The binder covered a largely hydrophobic surface on a small primase-like protein from Thermoplasmatales archaeon E-plasma. Target helices formed much of this surface, bordered by loops that offered backbone groups for hydrogen bonding. The binder, a 68-residue miniprotein, laid two helices across it.

Target sequence: MQVPVLVEGNHDVEALREIGFKGHIIKINRGLSLDIFAEKIARNFPDVIILMDFDRKGKSIKERLVILLKSYGCNINGDLWDFIMKNYNIKSVEDIPWLVRKVLSDSEFGIKNRF

Starting binder sequence: MSIKEAELELLEAMERYAKKVYKKALEELARQFDPSSPEYRRLKRRLERNMEMAEEVFMEMREVVRRQ

The two are predicted to dock like this:
Amino acid sequence: MQVPVLVEGNHDVEALREIGFKGHIIKINRGLSLDIFAEKIARNFPDVIILMDFDRKGKSIKERLVILLKSYGCNINGDLWDFIMKNYNIKSVEDIPWLVRKVLSDSEFGIKNRF
Amino acid sequence: MSIKEAELELLEAMERYAKKVYKKALEELARQFDPSSPEYRRLKRRLERNMEMAEEVFMEMREVVRRQ
């Protein structure tokens, strides 16, 4: 059973495809209440990674999703995505290709954004 | 598969993408400049330093995954 990565939208899916990520990607289904979506995920996947970040709206969605998935018995996240967001101050999965290109084009980027 | 294994897949995708971008940048540099020129050497050295920094970043990310 693959561990799915949950993303917010089509641009996030496109960014992961651009870098050649071959894992299982699931986009949040906006046609369902978050409760129903979370239950469906938990039924099929004991472990999930949430790759969402945060403008205000995305933060609220992630917080609710974490609570719901844990309540259904899912194990959530590893530390990698939290590390990336905290240390490189990016807002979204959609930014991953840009982050990689920026690191390669600006020798000071890694130093300035290592927090 | 585990969360750790899925994180490694994401990290490996990022590393492969970085190597692809780096190789493309080297090819473009060689197309635009004479390899014996001082400008080519300077720009190539800068690109090499940037890739070294990127590799340090990926090593740090790999350590995060390893520790969990």

All structures were generated by a model, and the effects on binding were predicted from them rather than measured. Mutations were made in the binder, and each mutant was compared with the baseline, the best design up to that point.

## Mutant 1: A13L and E56Q

A13, in the binder's first helix, rested against target I19 and F21, while E56, in the second, grazed target R114. The pair was predicted to weaken binding greatly. L13 added contact with target G20, Q56 made no lasting contact, and binder E7 lost hydrogen bonds to the target backbone at G78 and D79. Leucine may have been too bulky for a close-fitting site, though the two mutations were not separated.

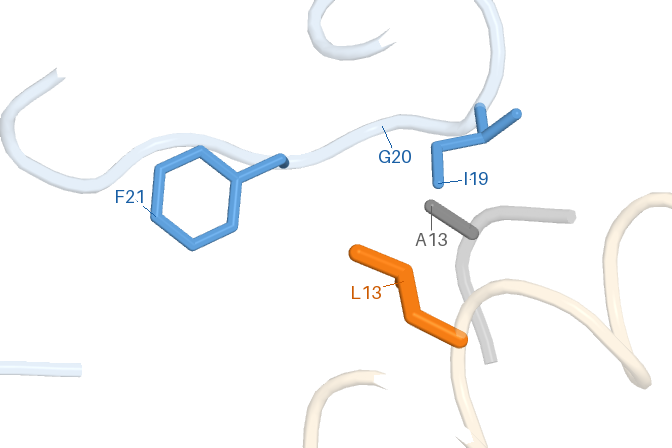
A13L beside target I19, G20 and F21, with the old side chain in gray, the new one in orange and target residues in blue. Throughout, dashed lines are the polar contacts of just the one model drawn; a bond that most other predictions lack is treated as absent in the text.

## Mutant 2: E7P

E7, in the first helix, hydrogen-bonded to the backbone of target G78, D79 and L80. With proline there, predicted affinity fell. P7 touched only target N77. A carboxylate can accept hydrogen bonds from backbone NH groups at the start of a target helix, and proline probably suffered from lacking that ability. It may also have strained the binder's helix.

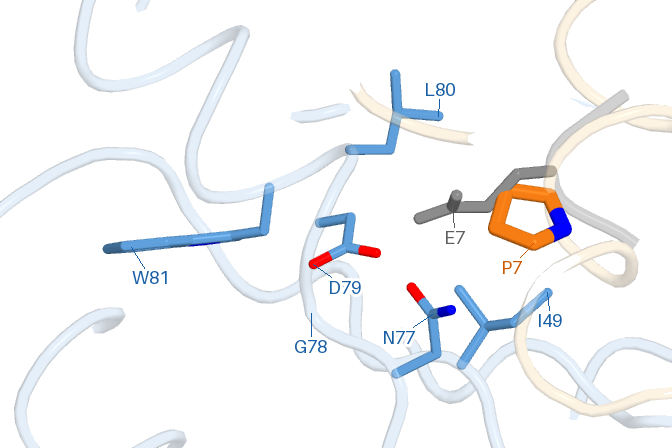
E7P near target I49, N77, G78, D79, L80 and W81.

## Mutant 3: L11V and R16Q

Both positions lay in the first helix, where L11 brushed target L80 and R16 brushed target K22. Predicted binding improved, and this mutant became the baseline. V11 settled against L80, while Q16 had no persistent partner. A better hydrophobic fit or the removal of a positive charge near K22 could have helped. Binder E7 kept only its backbone hydrogen bond to L80, so the other two appeared dispensable.

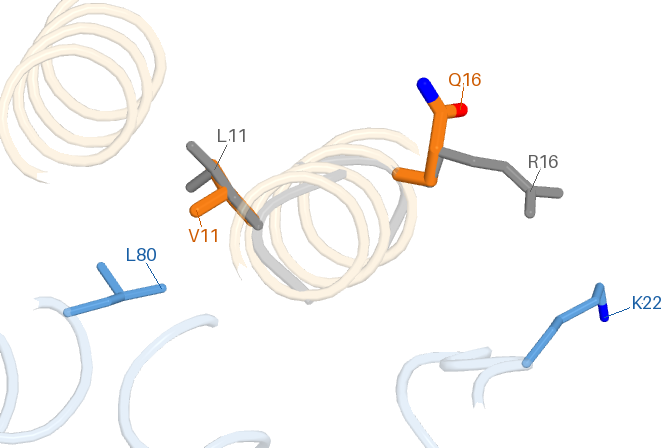
L11V and R16Q with target K22 and L80.

## Mutant 4: P35E

P35 sat in the loop between the binder's helices, out of regular contact with the target. Glutamate left predicted binding essentially unchanged and was not adopted. E35 also found no partner, which probably explained the indifference to its charge.

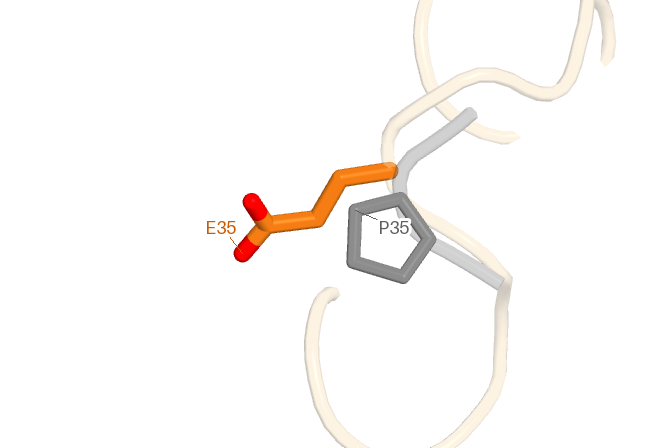
P35E, with no target residue near enough to be drawn.

## Mutant 5: A54W

A54, in the second helix, lightly touched target V103 and L104. The tryptophan mutant had about the same predicted affinity, and alanine stayed. W54 reached target L99, K102, V103 and I111, but binder N50 lost its contacts with L104 and S107 and bonded to the S105 backbone instead. The added surface may have been offset by this rearrangement.

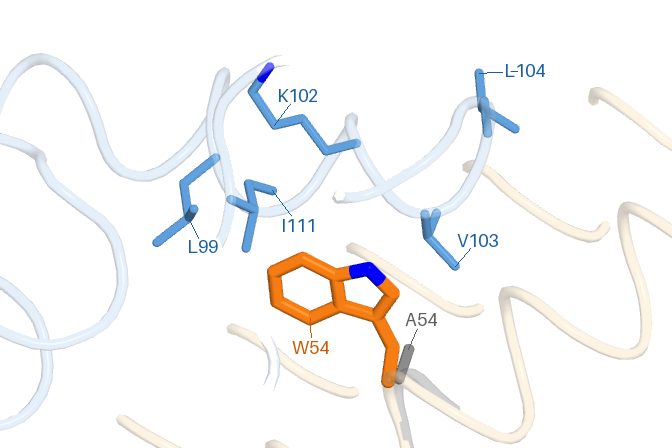
A54W among target L99, K102, V103, L104 and I111.

## Mutant 6: E7K

In the baseline, E7 lay against target I49 and L80 and hydrogen-bonded to the L80 backbone. Lysine made a far poorer predicted binder. K7 kept both side-chain neighbors but hydrogen-bonded to target N77 instead. Its ammonium group could not accept a hydrogen bond, and positive charge was probably ill suited to the start of a helix.

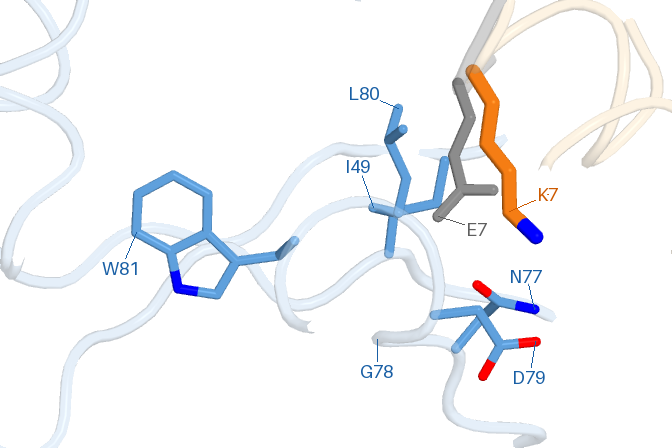
E7K near target I49, N77, G78, D79, L80 and W81.

## Mutant 7: E7Q and V11I

E7 and V11 both touched target L80, with E7 also meeting I49 and bonding to the L80 backbone. Predicted binding was reduced. I11 still touched L80, while Q7 kept its neighbors but moved its hydrogen bond to target N77. This suggested that glutamate's charge mattered beyond its shape, although isoleucine could have contributed to the decline.

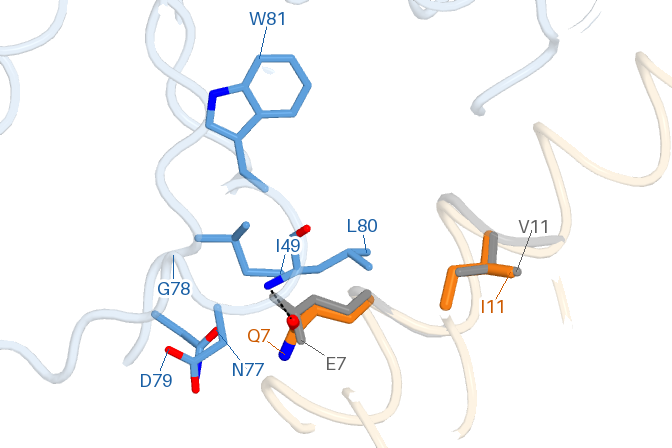
E7Q and V11I with target I49, N77, G78, D79, L80 and W81.

## Mutant 8: E7R

Arginine replaced the glutamate that lay between target I49 and L80 and bonded to the L80 backbone. Predicted affinity fell sharply. The complex could not be modelled reliably, so no new contacts could be assigned. The result was consistent with a site that disfavored positive charge.

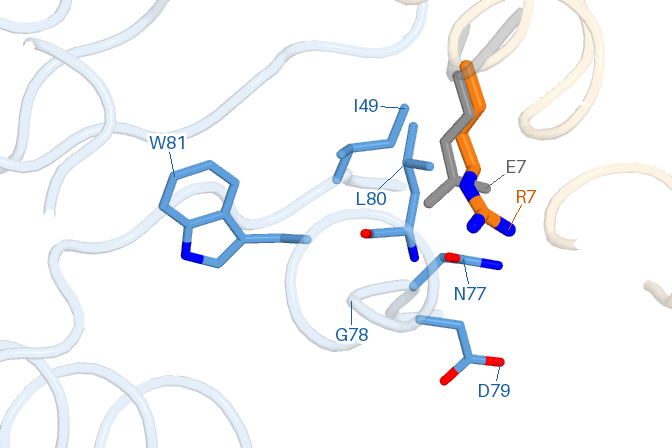
E7R in the region of target I49, N77, G78, D79, L80 and W81.

## Mutant 9: L10R

L10, in the first helix, leaned on target F21 and had also touched L51 in the starting design. Arginine was predicted to weaken binding severely, and the binder's placement became too uncertain to interpret. The likely cost was burying a charged group among hydrophobic side chains that could not replace its water.

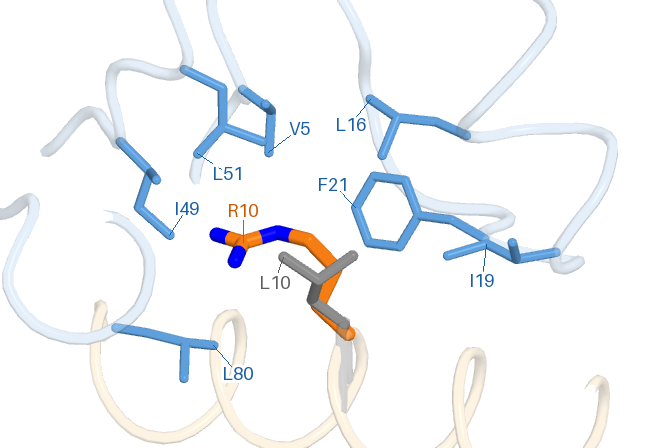
L10R in the region of target V5, L16, I19, F21, I49, L51 and L80.

## Mutant 10: N50V and Q68Y

N50, in the second helix, touched target L104 and S107 and hydrogen-bonded to the L104 backbone. The binder's terminal Q68 lay against target D79. The double mutant was a poorer predicted binder. V50 only skimmed target V103, and Y68 held no regular contact. Losing either amide, each suited to a polar edge of the site, could have been responsible.

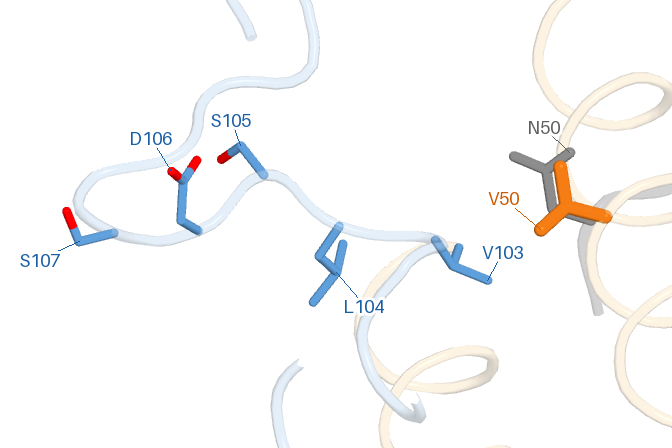
N50V beside target V103, L104, S105, D106 and S107.

## Mutant 11: Y22F

Y22, in the first helix, had only marginal contact with target L104. Removing its hydroxyl made no appreciable difference to predicted binding, and the baseline stood. F22 was just as peripheral, suggesting that the hydroxyl had done little at the interface.

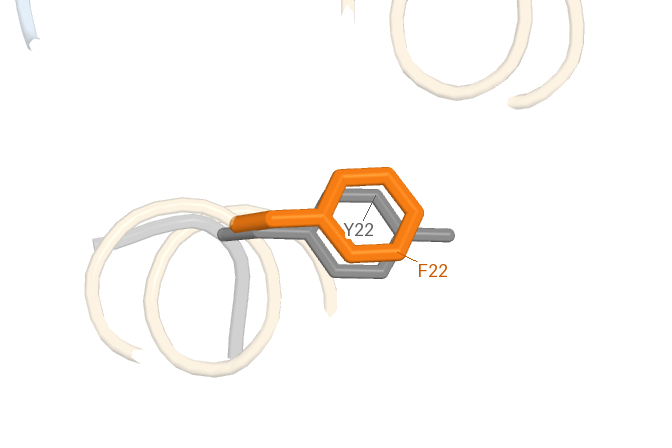
Y22F, with no target residue close enough to appear.

## Mutant 12: Y17V and M61L

Y17, in the first helix, nestled among target E18, I19, P97 and V100 and hydrogen-bonded to E18 and R101. M61, in the second, touched target L80, F83, I84 and Y88. Predicted binding was greatly reduced. V17 kept I19 and V100 and met F115, but lost P97 and both hydrogen bonds, while L61 no longer reached Y88. Either shorter side chain may have left its site underfilled.

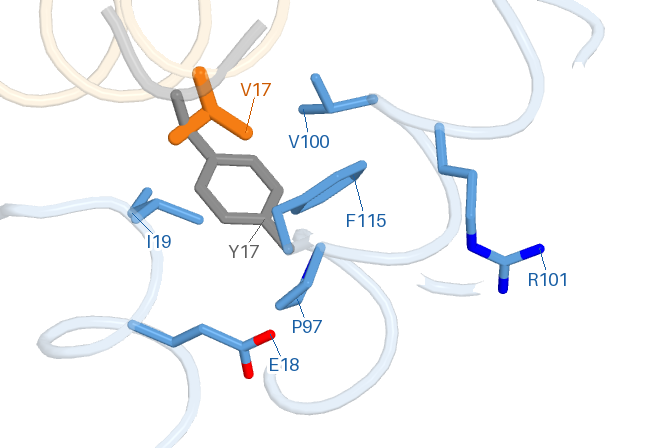
Y17V with target E18, I19, P97, V100, R101 and F115.

## Mutant 13: M1Q

The binder's first residue touched target V3 and shared a backbone hydrogen bond with the target's own M1. Glutamine was predicted to strengthen binding and entered the baseline. Q1 contacted target Q2 and V3 and hydrogen-bonded to the V3 backbone. A polar side chain may have suited this exposed end better than methionine.

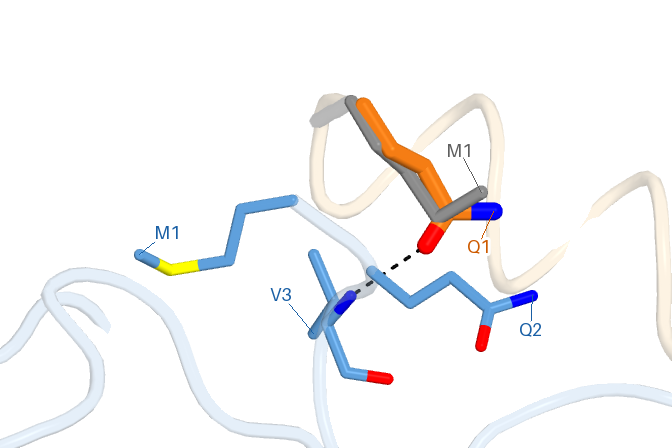
M1Q alongside target M1, Q2 and V3.

## Mutant 14: Y17F and E60K

Y17 hydrogen-bonded to target E18 and R101, and E60, in the second helix, rested on target F83. Predicted affinity held about level, and neither mutation was kept. F17 lost the hydrogen bonds but still touched target E18, I19, P97 and V100, while K60 drew away from F83. Unless the two effects cancelled, the ring at position 17 mattered more than its hydroxyl.

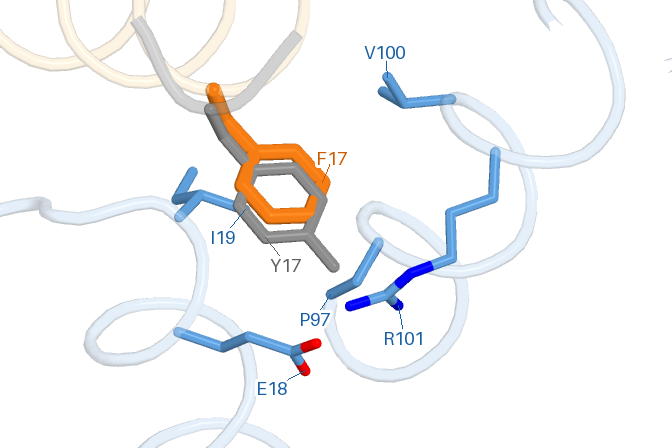
Y17F among target E18, I19, P97, V100 and R101.

## Mutant 15: I3V and A18N

In the first helix, I3 touched target D47, I49, N75, I76 and N77, and A18 just reached target V100 and L104. The pair was predicted to weaken binding. The new valine met target V3 but lost N75 and I76. N18 hydrogen-bonded to the V100 backbone, while binder N50 lost its bond to L104 and binder M51 its contact there. Thinner packing at position 3 or crowding at 18 may have outweighed the new bond.

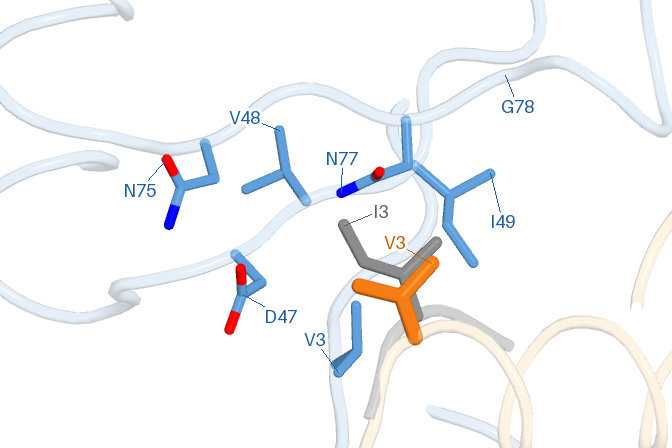
I3V with target V3, D47, V48, I49, N75, N77 and G78.

## Mutant 16: V57M

V57, in the second helix, touched target Y88. With methionine, predicted affinity rose, and the mutant became the baseline. M57 retained Y88 and extended to target L99 and V103. Its long, flexible side chain probably filled hydrophobic space beyond valine's reach. W54 had reached the same two residues without benefit, but had also rearranged neighboring contacts.

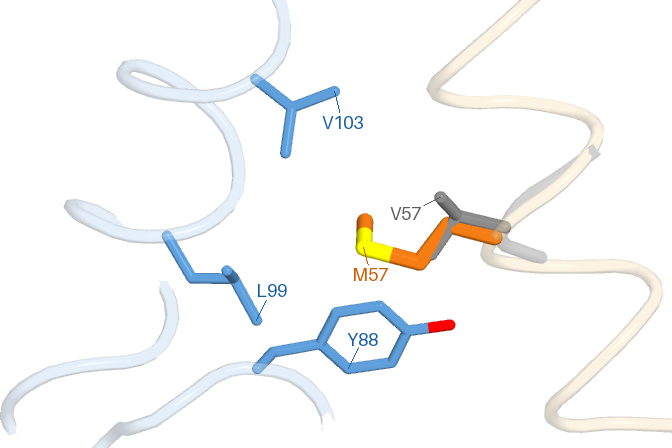
V57M with target Y88, L99 and V103.

## Mutant 17: F33Y and E60K

F33, in the binder's loop, had no regular target partner. E60 now touched target F83, hydrogen-bonded to Y88 and formed a salt bridge with R114. Predicted binding was effectively unchanged, so the baseline was retained. Y33 stayed clear of the target, and K60 kept only F83. The lost polar interactions apparently added little, perhaps because water competed for them.

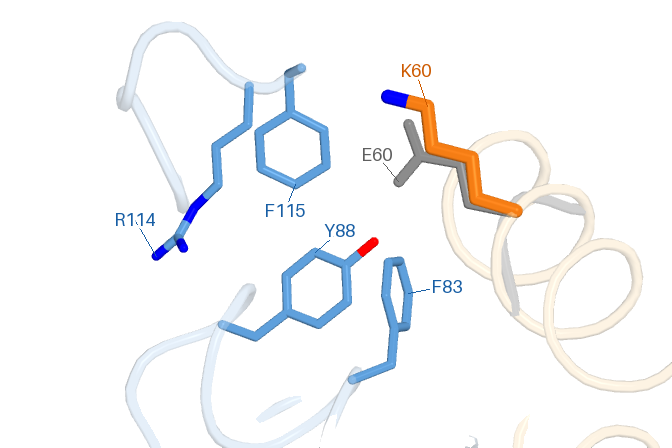
E60K near target F83, Y88, R114 and F115.

## Mutant 18: E56G

E56, in the second helix, made no sustained contact with the target. The glycine mutant was a comparable predicted binder and was not adopted. G56 likewise touched nothing consistently. This tolerance made A13L the likelier cause of the loss in mutant 1.

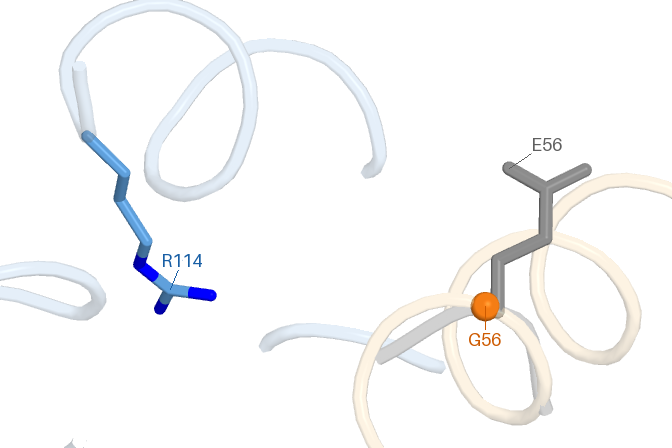
E56G near target R114.

## The resulting design

The best design was mutant 16, carrying M1Q, L11V, R16Q and V57M. It was a far better predicted binder than the starting design, and its interface was modelled with confidence.

Final binder sequence: QSIKEAELELVEAMEQYAKKVYKKALEELARQFDPSSPEYRRLKRRLERNMEMAEEMFMEMREVVRRQ

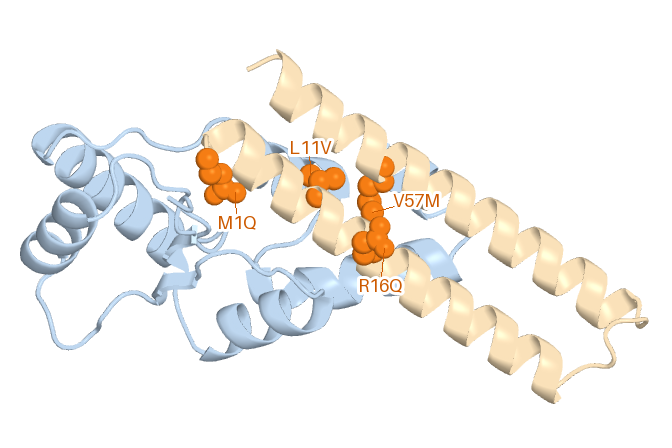
The whole final complex, with the target in pale blue, the binder in pale orange and side chains that differ from the start as orange spheres.

## What the target favored

The predictions favored a closely fitted hydrophobic center. In the binder's first helix, that meant leucine at 10 against target F21, probably a small residue at 13 beside target I19, and an aromatic ring at 17 against target P97 and V100. In the second, methionine at 57 reached target Y88, L99 and V103, while binder M61 covered target L80, I84 and Y88. Support for positions 13, 17 and 61 came from paired mutations, as did that for keeping binder I3, V11 and Q16.

At the edges, the predictions favored glutamine at binder position 1 and, less certainly, asparagine at 50, both able to hydrogen-bond to the target backbone. Glutamate was preferred at 7 over every replacement tried, although the final model showed it touching target I49 and L80 without its earlier hydrogen bonds.

The clearest things to avoid were positive charge at binder positions 7 and 10 and proline at 7, followed by extra bulk at 13 and shortening 17 and 61 together. Positions 22, 33, 35, 54, 56 and 60 tolerated the substitutions made there without any predicted gain in affinity.